Interviewer: The target is a Suppressor of fused-like domain-containing protein from Flavobacteriales: MDLQSYQSTYNKKQAVGALFIEDALKKIYPNATPNFYSPHVLSFEGGEDALDGVAIYRTDHYDHLISYGMSHLYYNEEAISGEYSKWGFEFSFRVKPSAKDHGEDPFWAINVLQNLGRFVYETKIYFDEFQFMPLGGTIRQDTDNDIVGIIFIKDPELGEIETPHGKVKFLQIIGINSSTLKSLENEPSYPHIKAVVQEIKQNNPQFICVV

The starting nanobody, numbered sequentially, is: QVQLQESGGGLVQAGGSLTLSCAVSGLTDNINAVGWFRQAPGKEREFVAAINWFSGRTYYTDSVKGRFTISRDNAKNTVFLQMNSLKPEDTAVYYCAAQLLGGYRAPDGLDAYDYWGQGTQVTVSS

A model of the two together, with the target as the first chain:
């Protein structure tokens, strides 16, 4: 899209990048209105949180969290020429509600996404599919769980989208236990990582995190 | 163990083009990224470009964006650096390097790469 077309299509107050994310989710959840959580001070306004938002889509079986802040969210004429929108991805995370949530949205999962986003902004390490990492502790500290690492894959439903600011890949977070993380650290190869993902997929095709 | 062998260096006039190749062999299943670095006489080695081994995602230092293209031939485990619109400032020894999986390291850091090739000389005449 050239600059003149961009300027005629969008105005400076539109969250151009965010609209494309919303449209992608609308194709999967056409009748859903997500709960949207923002920090008190947005990054555009000088805030220090990595993500300006997390959308939560409640389904019958899981909550689906989508990050807003790893890509160019707002009107940005300088972003038009980019092949990738900022970091080139947004986080996708499916979690099962538990009694410990007391019927509320999973704020622990929002914090996971904010921490991962902060890691990227601080280190400049780009996450991509079939990468794994330790979390430095359990994924949810107020439960008795052994999820201490994650694998990223391209989200099986959302995939990758084109925006006026470049490509945005949806990176699905897959929680992994301590024995799996240790096994991957001992042999960090694509065949091994893919085998772990396929094993999880057999009984959990949507990669719903249960904690 | 990963082995890297650069080729395709040489003498070229300013404004010309050159393609560097990096043949990658050994335990390639463990590679996260392959990068190109360069070192001019009397200067420190600096990042040029990198490509993620699986996804093909590319990274460039600002001074080469729009002029250089990094790519990979999956069938031959070969990474290419197509250099166009060459300038005398591009004169350097060019090194191919591999970053292993599990390192949690940025694509542009010298300390982020575990294996290095021997280098190939590129000389751009004015």

Designer: All structures and outcomes here are computed from predicted interfaces, not measured.

Interviewer: What does p.Asn30Ser/p.Arg57Tyr do to the binder?

Designer: It is far inferior to the start by the score. In CDR1, Ser30 gains a hydrogen bond to the backbone of target Pro188. In CDR2, Tyr57 keeps arginine's packing against target Tyr84 and Tyr126 and adds Trp87, but its hydrogen bond goes to the backbone of Lys86 instead of Trp87. Binder Pro107 also loses target Tyr126. Either edit could be responsible.

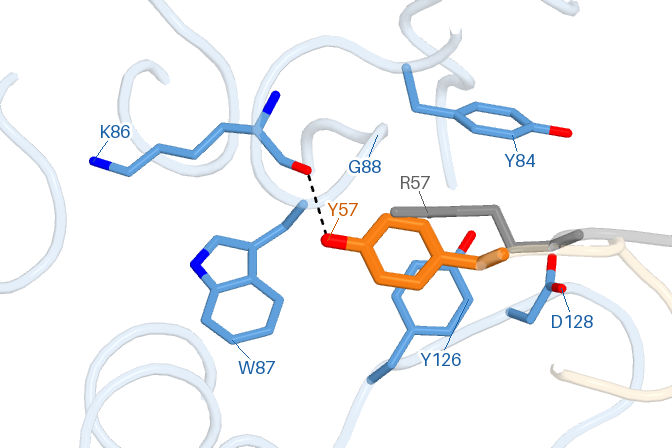
The p.Arg57Tyr edit is shown with the old side chain gray, the new one orange, and target residues including Tyr84, Lys86, Trp87 and Tyr126 blue. Each close-up shows one of several predicted models, with close polar atoms joined by dashes; the text goes by what most predictions agree on, which may be fewer bonds.

Interviewer: How does p.Asp29Gln/p.Ser55Thr compare with the start?

Designer: It is predicted to bind far more weakly. Gln29 in CDR1 retains the backbone hydrogen bond with target Tyr190 and the contact with Pro191. Thr55 in CDR2 still hydrogen-bonds to target Asp128 and now rests against it too. These contacts don't explain the drop.

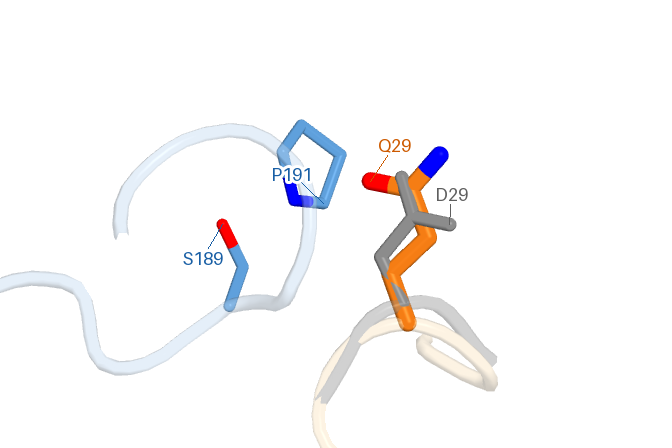
The p.Asp29Gln edit appears beside target Ser189 and Pro191.

Interviewer: What about p.Phe54Val/p.Tyr104Ser?

Designer: This variant is superior by the score and becomes the incumbent. In CDR2, Phe54 lies against target Glu129, Phe130, Tyr190 and Lys194, while the smaller valine keeps only Tyr190. In CDR3, Tyr104 contacts target Met133 and Pro134, whereas serine meets Ile125 and Phe127. A smaller residue may let that loop settle differently, but this pair alone cannot assign the credit.

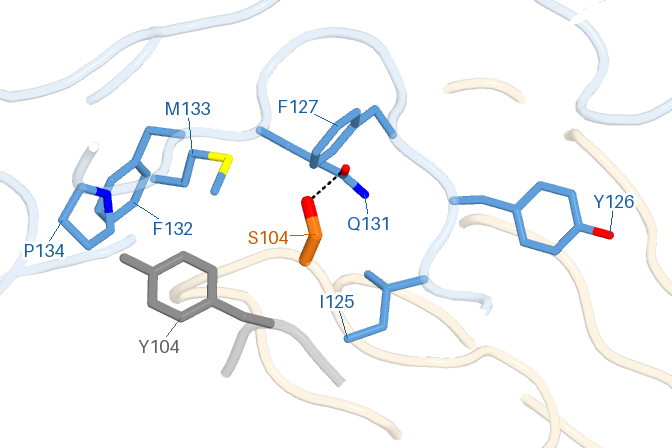
The p.Tyr104Ser edit is drawn with target Ile125, Phe127, Met133 and Pro134.

Interviewer: With both edits carried forward, what comes of p.Val54Tyr?

Designer: It is about level with the incumbent by the score, so valine stays. The ring reaches beyond target Tyr190 to Glu129, Phe130 and Lys194, while a backbone hydrogen bond between binder Thr58 and target Tyr84 disappears. Covering more surface brings no evident net benefit.

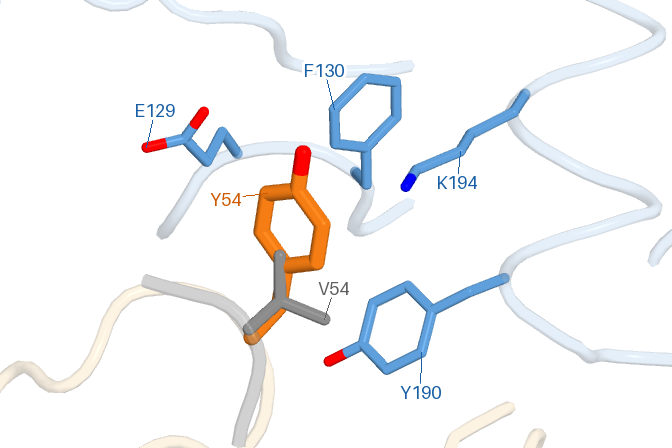
Target Glu129, Phe130, Tyr190 and Lys194 accompany the p.Val54Tyr edit.

Interviewer: And p.Asn52Lys/p.Val54Tyr together?

Designer: Predicted binding is weaker than the incumbent's. Asn52 in CDR2 only grazes target Asp128, Gln131 and Tyr190; lysine instead hydrogen-bonds to the backbone of target Tyr126. Tyr54 makes the same broad contacts as before, and binder Ser104 trades target Phe127 for Phe119. Since Tyr54 alone changes little, lysine is the likelier cause, perhaps through its length or charge.

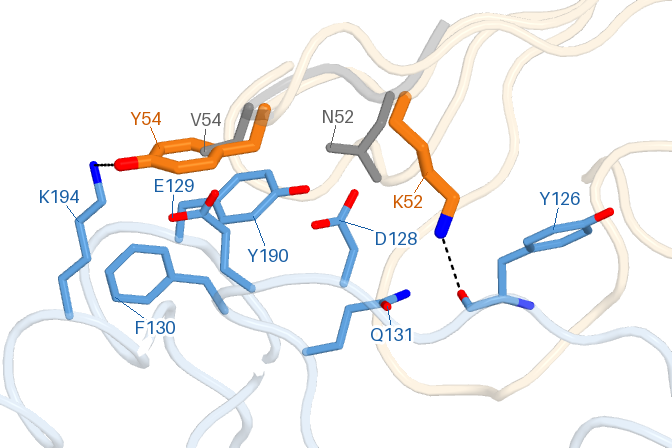
The p.Asn52Lys/p.Val54Tyr edits are shown with target Tyr126, Asp128, Phe130 and Tyr190.

Interviewer: How does p.Asn52Met fare by itself?

Designer: It is inferior to the incumbent by the score. Methionine makes only faint contact with target Asp128 and Gln131. As in the lysine variant, binder Ser104 shifts from target Phe127 to Phe119, and binder Thr58 loses its bond to target Tyr84. Methionine is uncharged, so extra length may be what unsettles the interface in both cases.

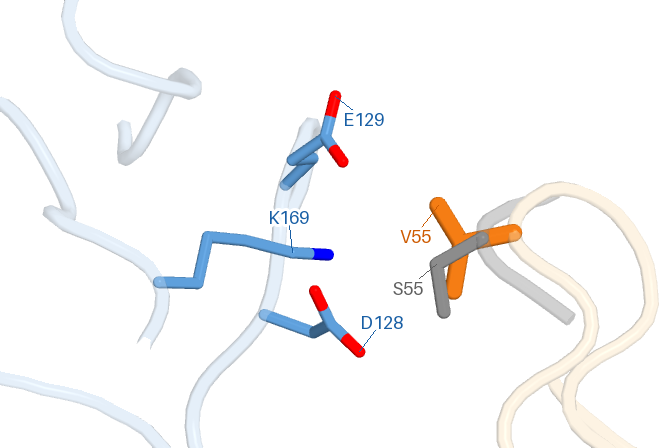
The p.Asn52Met edit sits near target Asp128, Gln131 and Tyr190.

Interviewer: What happens with p.Ile31Thr/p.Ser55Val?

Designer: The variant is predicted to bind much more weakly than the incumbent. In CDR1, position 31 goes from brushing target Tyr190 to forming a backbone hydrogen bond with it. Val55 keeps serine's contact with target Glu129 but has no hydroxyl to offer Asp128. Depriving that carboxylate of a partner is a plausible cost, though neither edit is isolated.

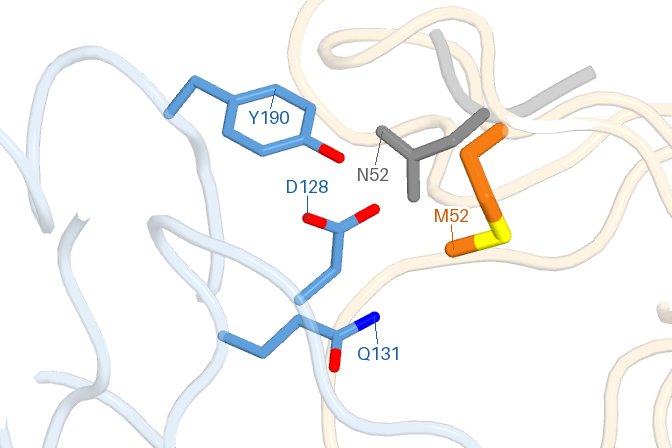
The p.Ser55Val edit is pictured with target Asp128, Glu129 and Lys169.

Interviewer: What does p.Arg105Tyr do?

Designer: It is predicted to bind more tightly, making it the new incumbent. Arg105 in CDR3 scarcely reaches target Ile125. Tyrosine lies against Ile125, Phe127 and Gln131 and hydrogen-bonds to the backbone of target Phe132. Binder Ser104 gives up target Ile125 and Phe127, and the binder's Thr58 bond goes too. A ring with a polar tip seems well suited to this hydrophobic patch beside an accessible backbone.

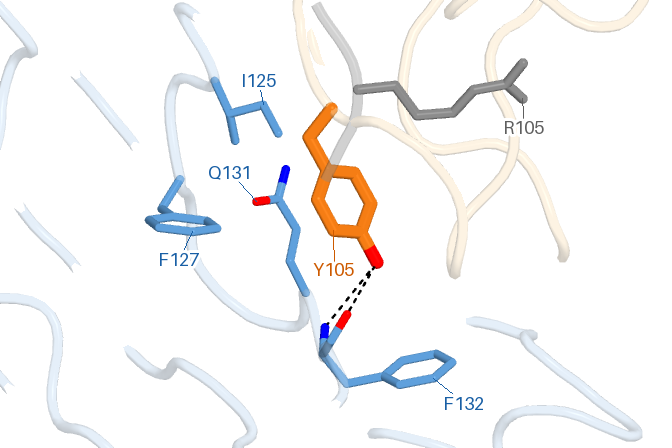
The p.Arg105Tyr edit appears with target Ile125, Phe127, Gln131 and Phe132.

Interviewer: With Tyr105 in place, what about the reversion p.Val54Phe?

Designer: Predicted binding is essentially unchanged, and valine is kept. Phenylalanine regains target Glu129, Phe130 and Lys194 alongside Tyr190, to no clear advantage. This suggests that Ser104 accounts for the earlier paired gain, although the background now differs.

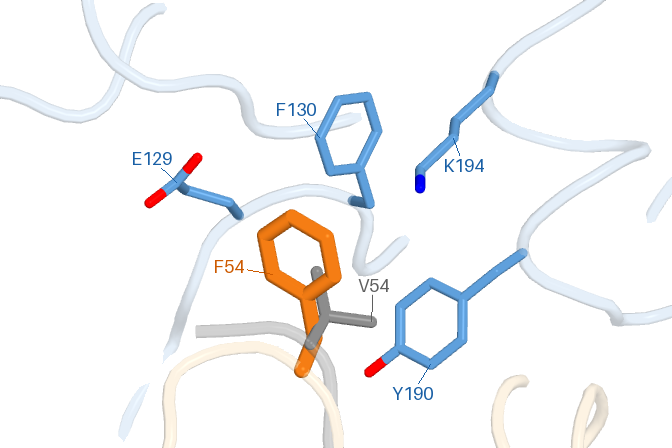
The p.Val54Phe edit is drawn beside target Glu129, Phe130, Tyr190 and Lys194.

Interviewer: And p.Ala106Ser, in CDR3?

Designer: By the score it roughly ties with the incumbent, which stays. Alanine skims target Thr123, Lys124 and Ile125, and serine skims only Ile125, with no hydrogen bond to the target. Binder Tyr105 loses its packing against target Ile125 and Phe127, at no apparent cost.

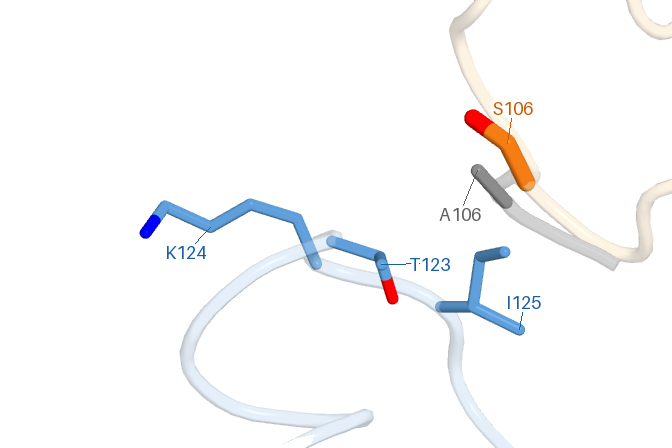
Target Thr123, Lys124 and Ile125 are shown with the p.Ala106Ser edit.

Interviewer: How does p.Arg57Ile turn out?

Designer: It is far inferior to the incumbent by the score. Isoleucine still contacts target Tyr84 and Tyr126, but its side chain cannot make arginine's hydrogen bond to the Trp87 backbone. Binder Pro107 also comes away from target Tyr126. The Tyr57 variant shares both losses, which suggests that packing cannot replace arginine's reach and polar tip.

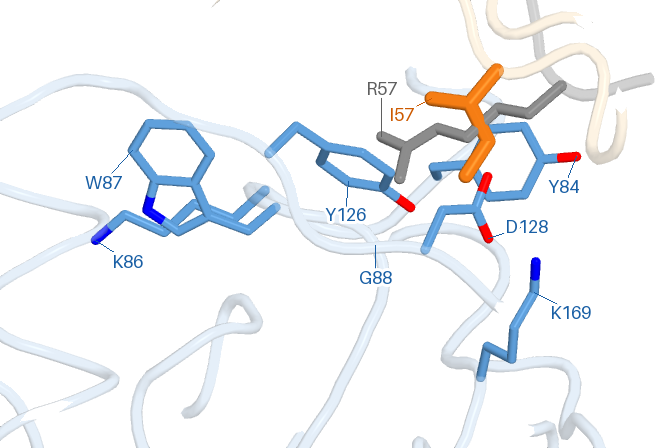
The p.Arg57Ile edit is seen among target Tyr84, Trp87, Tyr126 and Asp128.

Interviewer: What if the edits are combined as p.Val54Phe/p.Ala106Ser?

Designer: The pair is predicted to bind about as tightly as the incumbent and is not carried forward. Each behaves as it does alone: Phe54 spreads from target Tyr190 onto Glu129, Phe130 and Lys194, while Ser106 just brushes target Ile125. Binder Tyr105 again loses target Ile125 and Phe127.

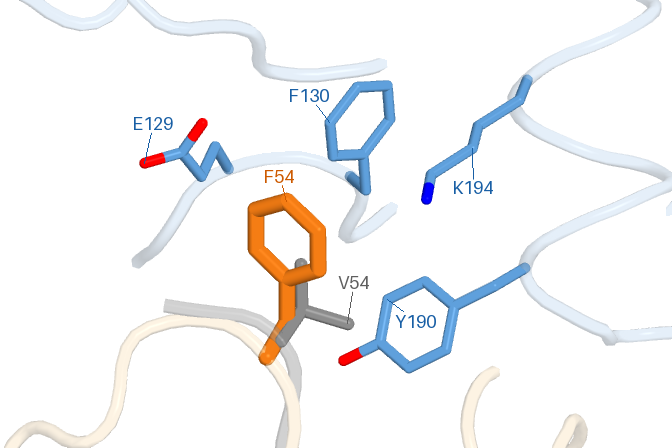
The p.Val54Phe edit from this pair appears with target Glu129, Phe130, Tyr190 and Lys194.

Interviewer: What about p.Asn30Ser on its own?

Designer: It makes no real difference by the score, so asparagine remains. Packing against target Ser189 gives way to a hydrogen bond with the Pro188 backbone, apparently an even exchange. That points to Tyr57 as the problem in the first variant, allowing for the changed background.

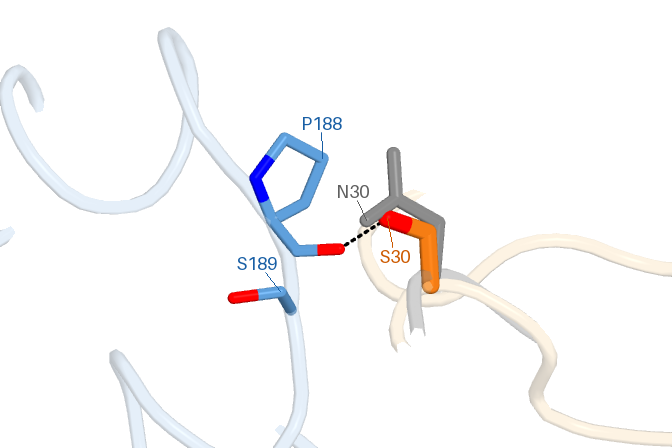
The p.Asn30Ser edit lies beside target Pro188 and Ser189.

Interviewer: Where does p.Arg57Asn/p.Tyr105Arg stand?

Designer: It is far inferior to the incumbent by the score. The edits remove the side chains that bond to the backbones of target Trp87 and Phe132, which may leave both CDR2 and CDR3 poorly anchored. The prediction cannot place this binder reliably, so its new contacts are unknown.

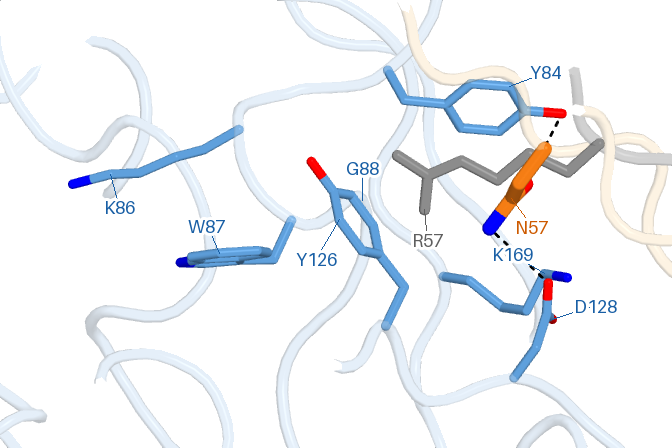
The p.Arg57Asn edit is displayed with target Tyr84, Trp87 and Tyr126.

Interviewer: What is the effect of p.Val54Thr?

Designer: The variant is predicted to bind more weakly than the incumbent. Threonine resembles valine in shape and still rests on target Tyr190, adding a hydrogen bond to it. Binder Tyr105 loses target Ile125 and Phe127, but that also happens harmlessly with Ser106. Since valine, phenylalanine and tyrosine all serve at 54, a hydroxyl close to the backbone may cost more to bury than its bond repays.

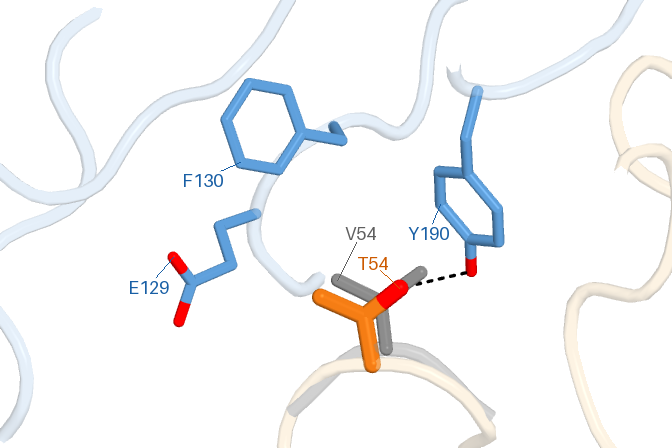
The p.Val54Thr edit is shown near target Glu129, Phe130 and Tyr190.

Interviewer: And p.Tyr105Pro?

Designer: By the score, it is inferior to the incumbent. Proline keeps contact with target Ile125 and Gln131 but loses Phe127 and the hydrogen bond to the Phe132 backbone. As the Ser106 variants tolerate lost packing here, the missing bond or proline's constraint on the loop is the likelier reason.

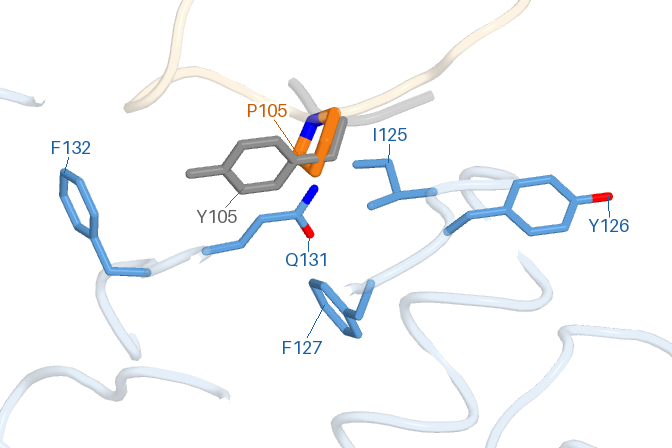
Target Ile125, Phe127, Gln131 and Phe132 are drawn with the p.Tyr105Pro edit.

Interviewer: Which design is best overall?

Designer: The one carrying p.Phe54Val/p.Tyr104Ser/p.Arg105Tyr is far superior to the start by the score and has a confidently predicted interface. Its sequence is: QVQLQESGGGLVQAGGSLTLSCAVSGLTDNINAVGWFRQAPGKEREFVAAINWVSGRTYYTDSVKGRFTISRDNAKNTVFLQMNSLKPEDTAVYYCAAQLLGGSYAPDGLDAYDYWGQGTQVTVSS

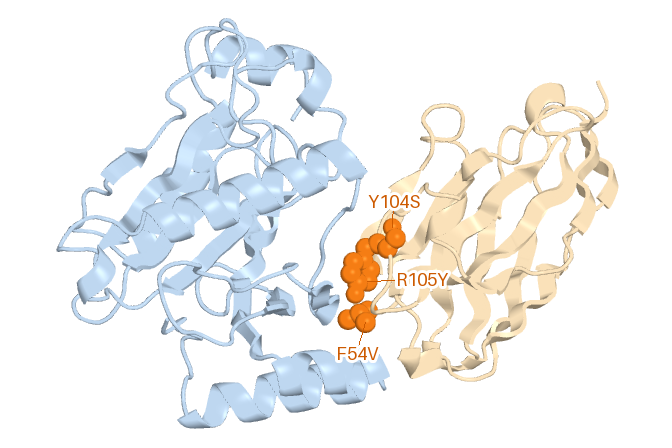
The whole final complex shows the target in pale blue and the binder in pale orange, with side chains that differ from the start as orange spheres.

Interviewer: What does this target want from a binder?

Designer: The predictions favor side chains that combine packing with a hydrogen bond to the target's backbone. Binder Arg57 does this by lying against Tyr84 and Tyr126 and bonding to Trp87, and binder Tyr105 by covering Ile125, Phe127 and Gln131 and bonding to Phe132. Around them, binder Asp29, Val54 and Leu101 engage target Tyr190, binder Tyr59 and Pro107 meet target Tyr126, and binder Asn32 bonds to target Gln131.

They also favor valine or an aromatic residue at binder position 54. Ser104, Asp29 and Ser55, which bonds to target Asp128, look preferable too, though that evidence comes from paired edits. Positions 30 and 106 tolerate serine. The changes to avoid are replacing Arg57, putting a long side chain at 52, threonine at 54, and proline or arginine at 105.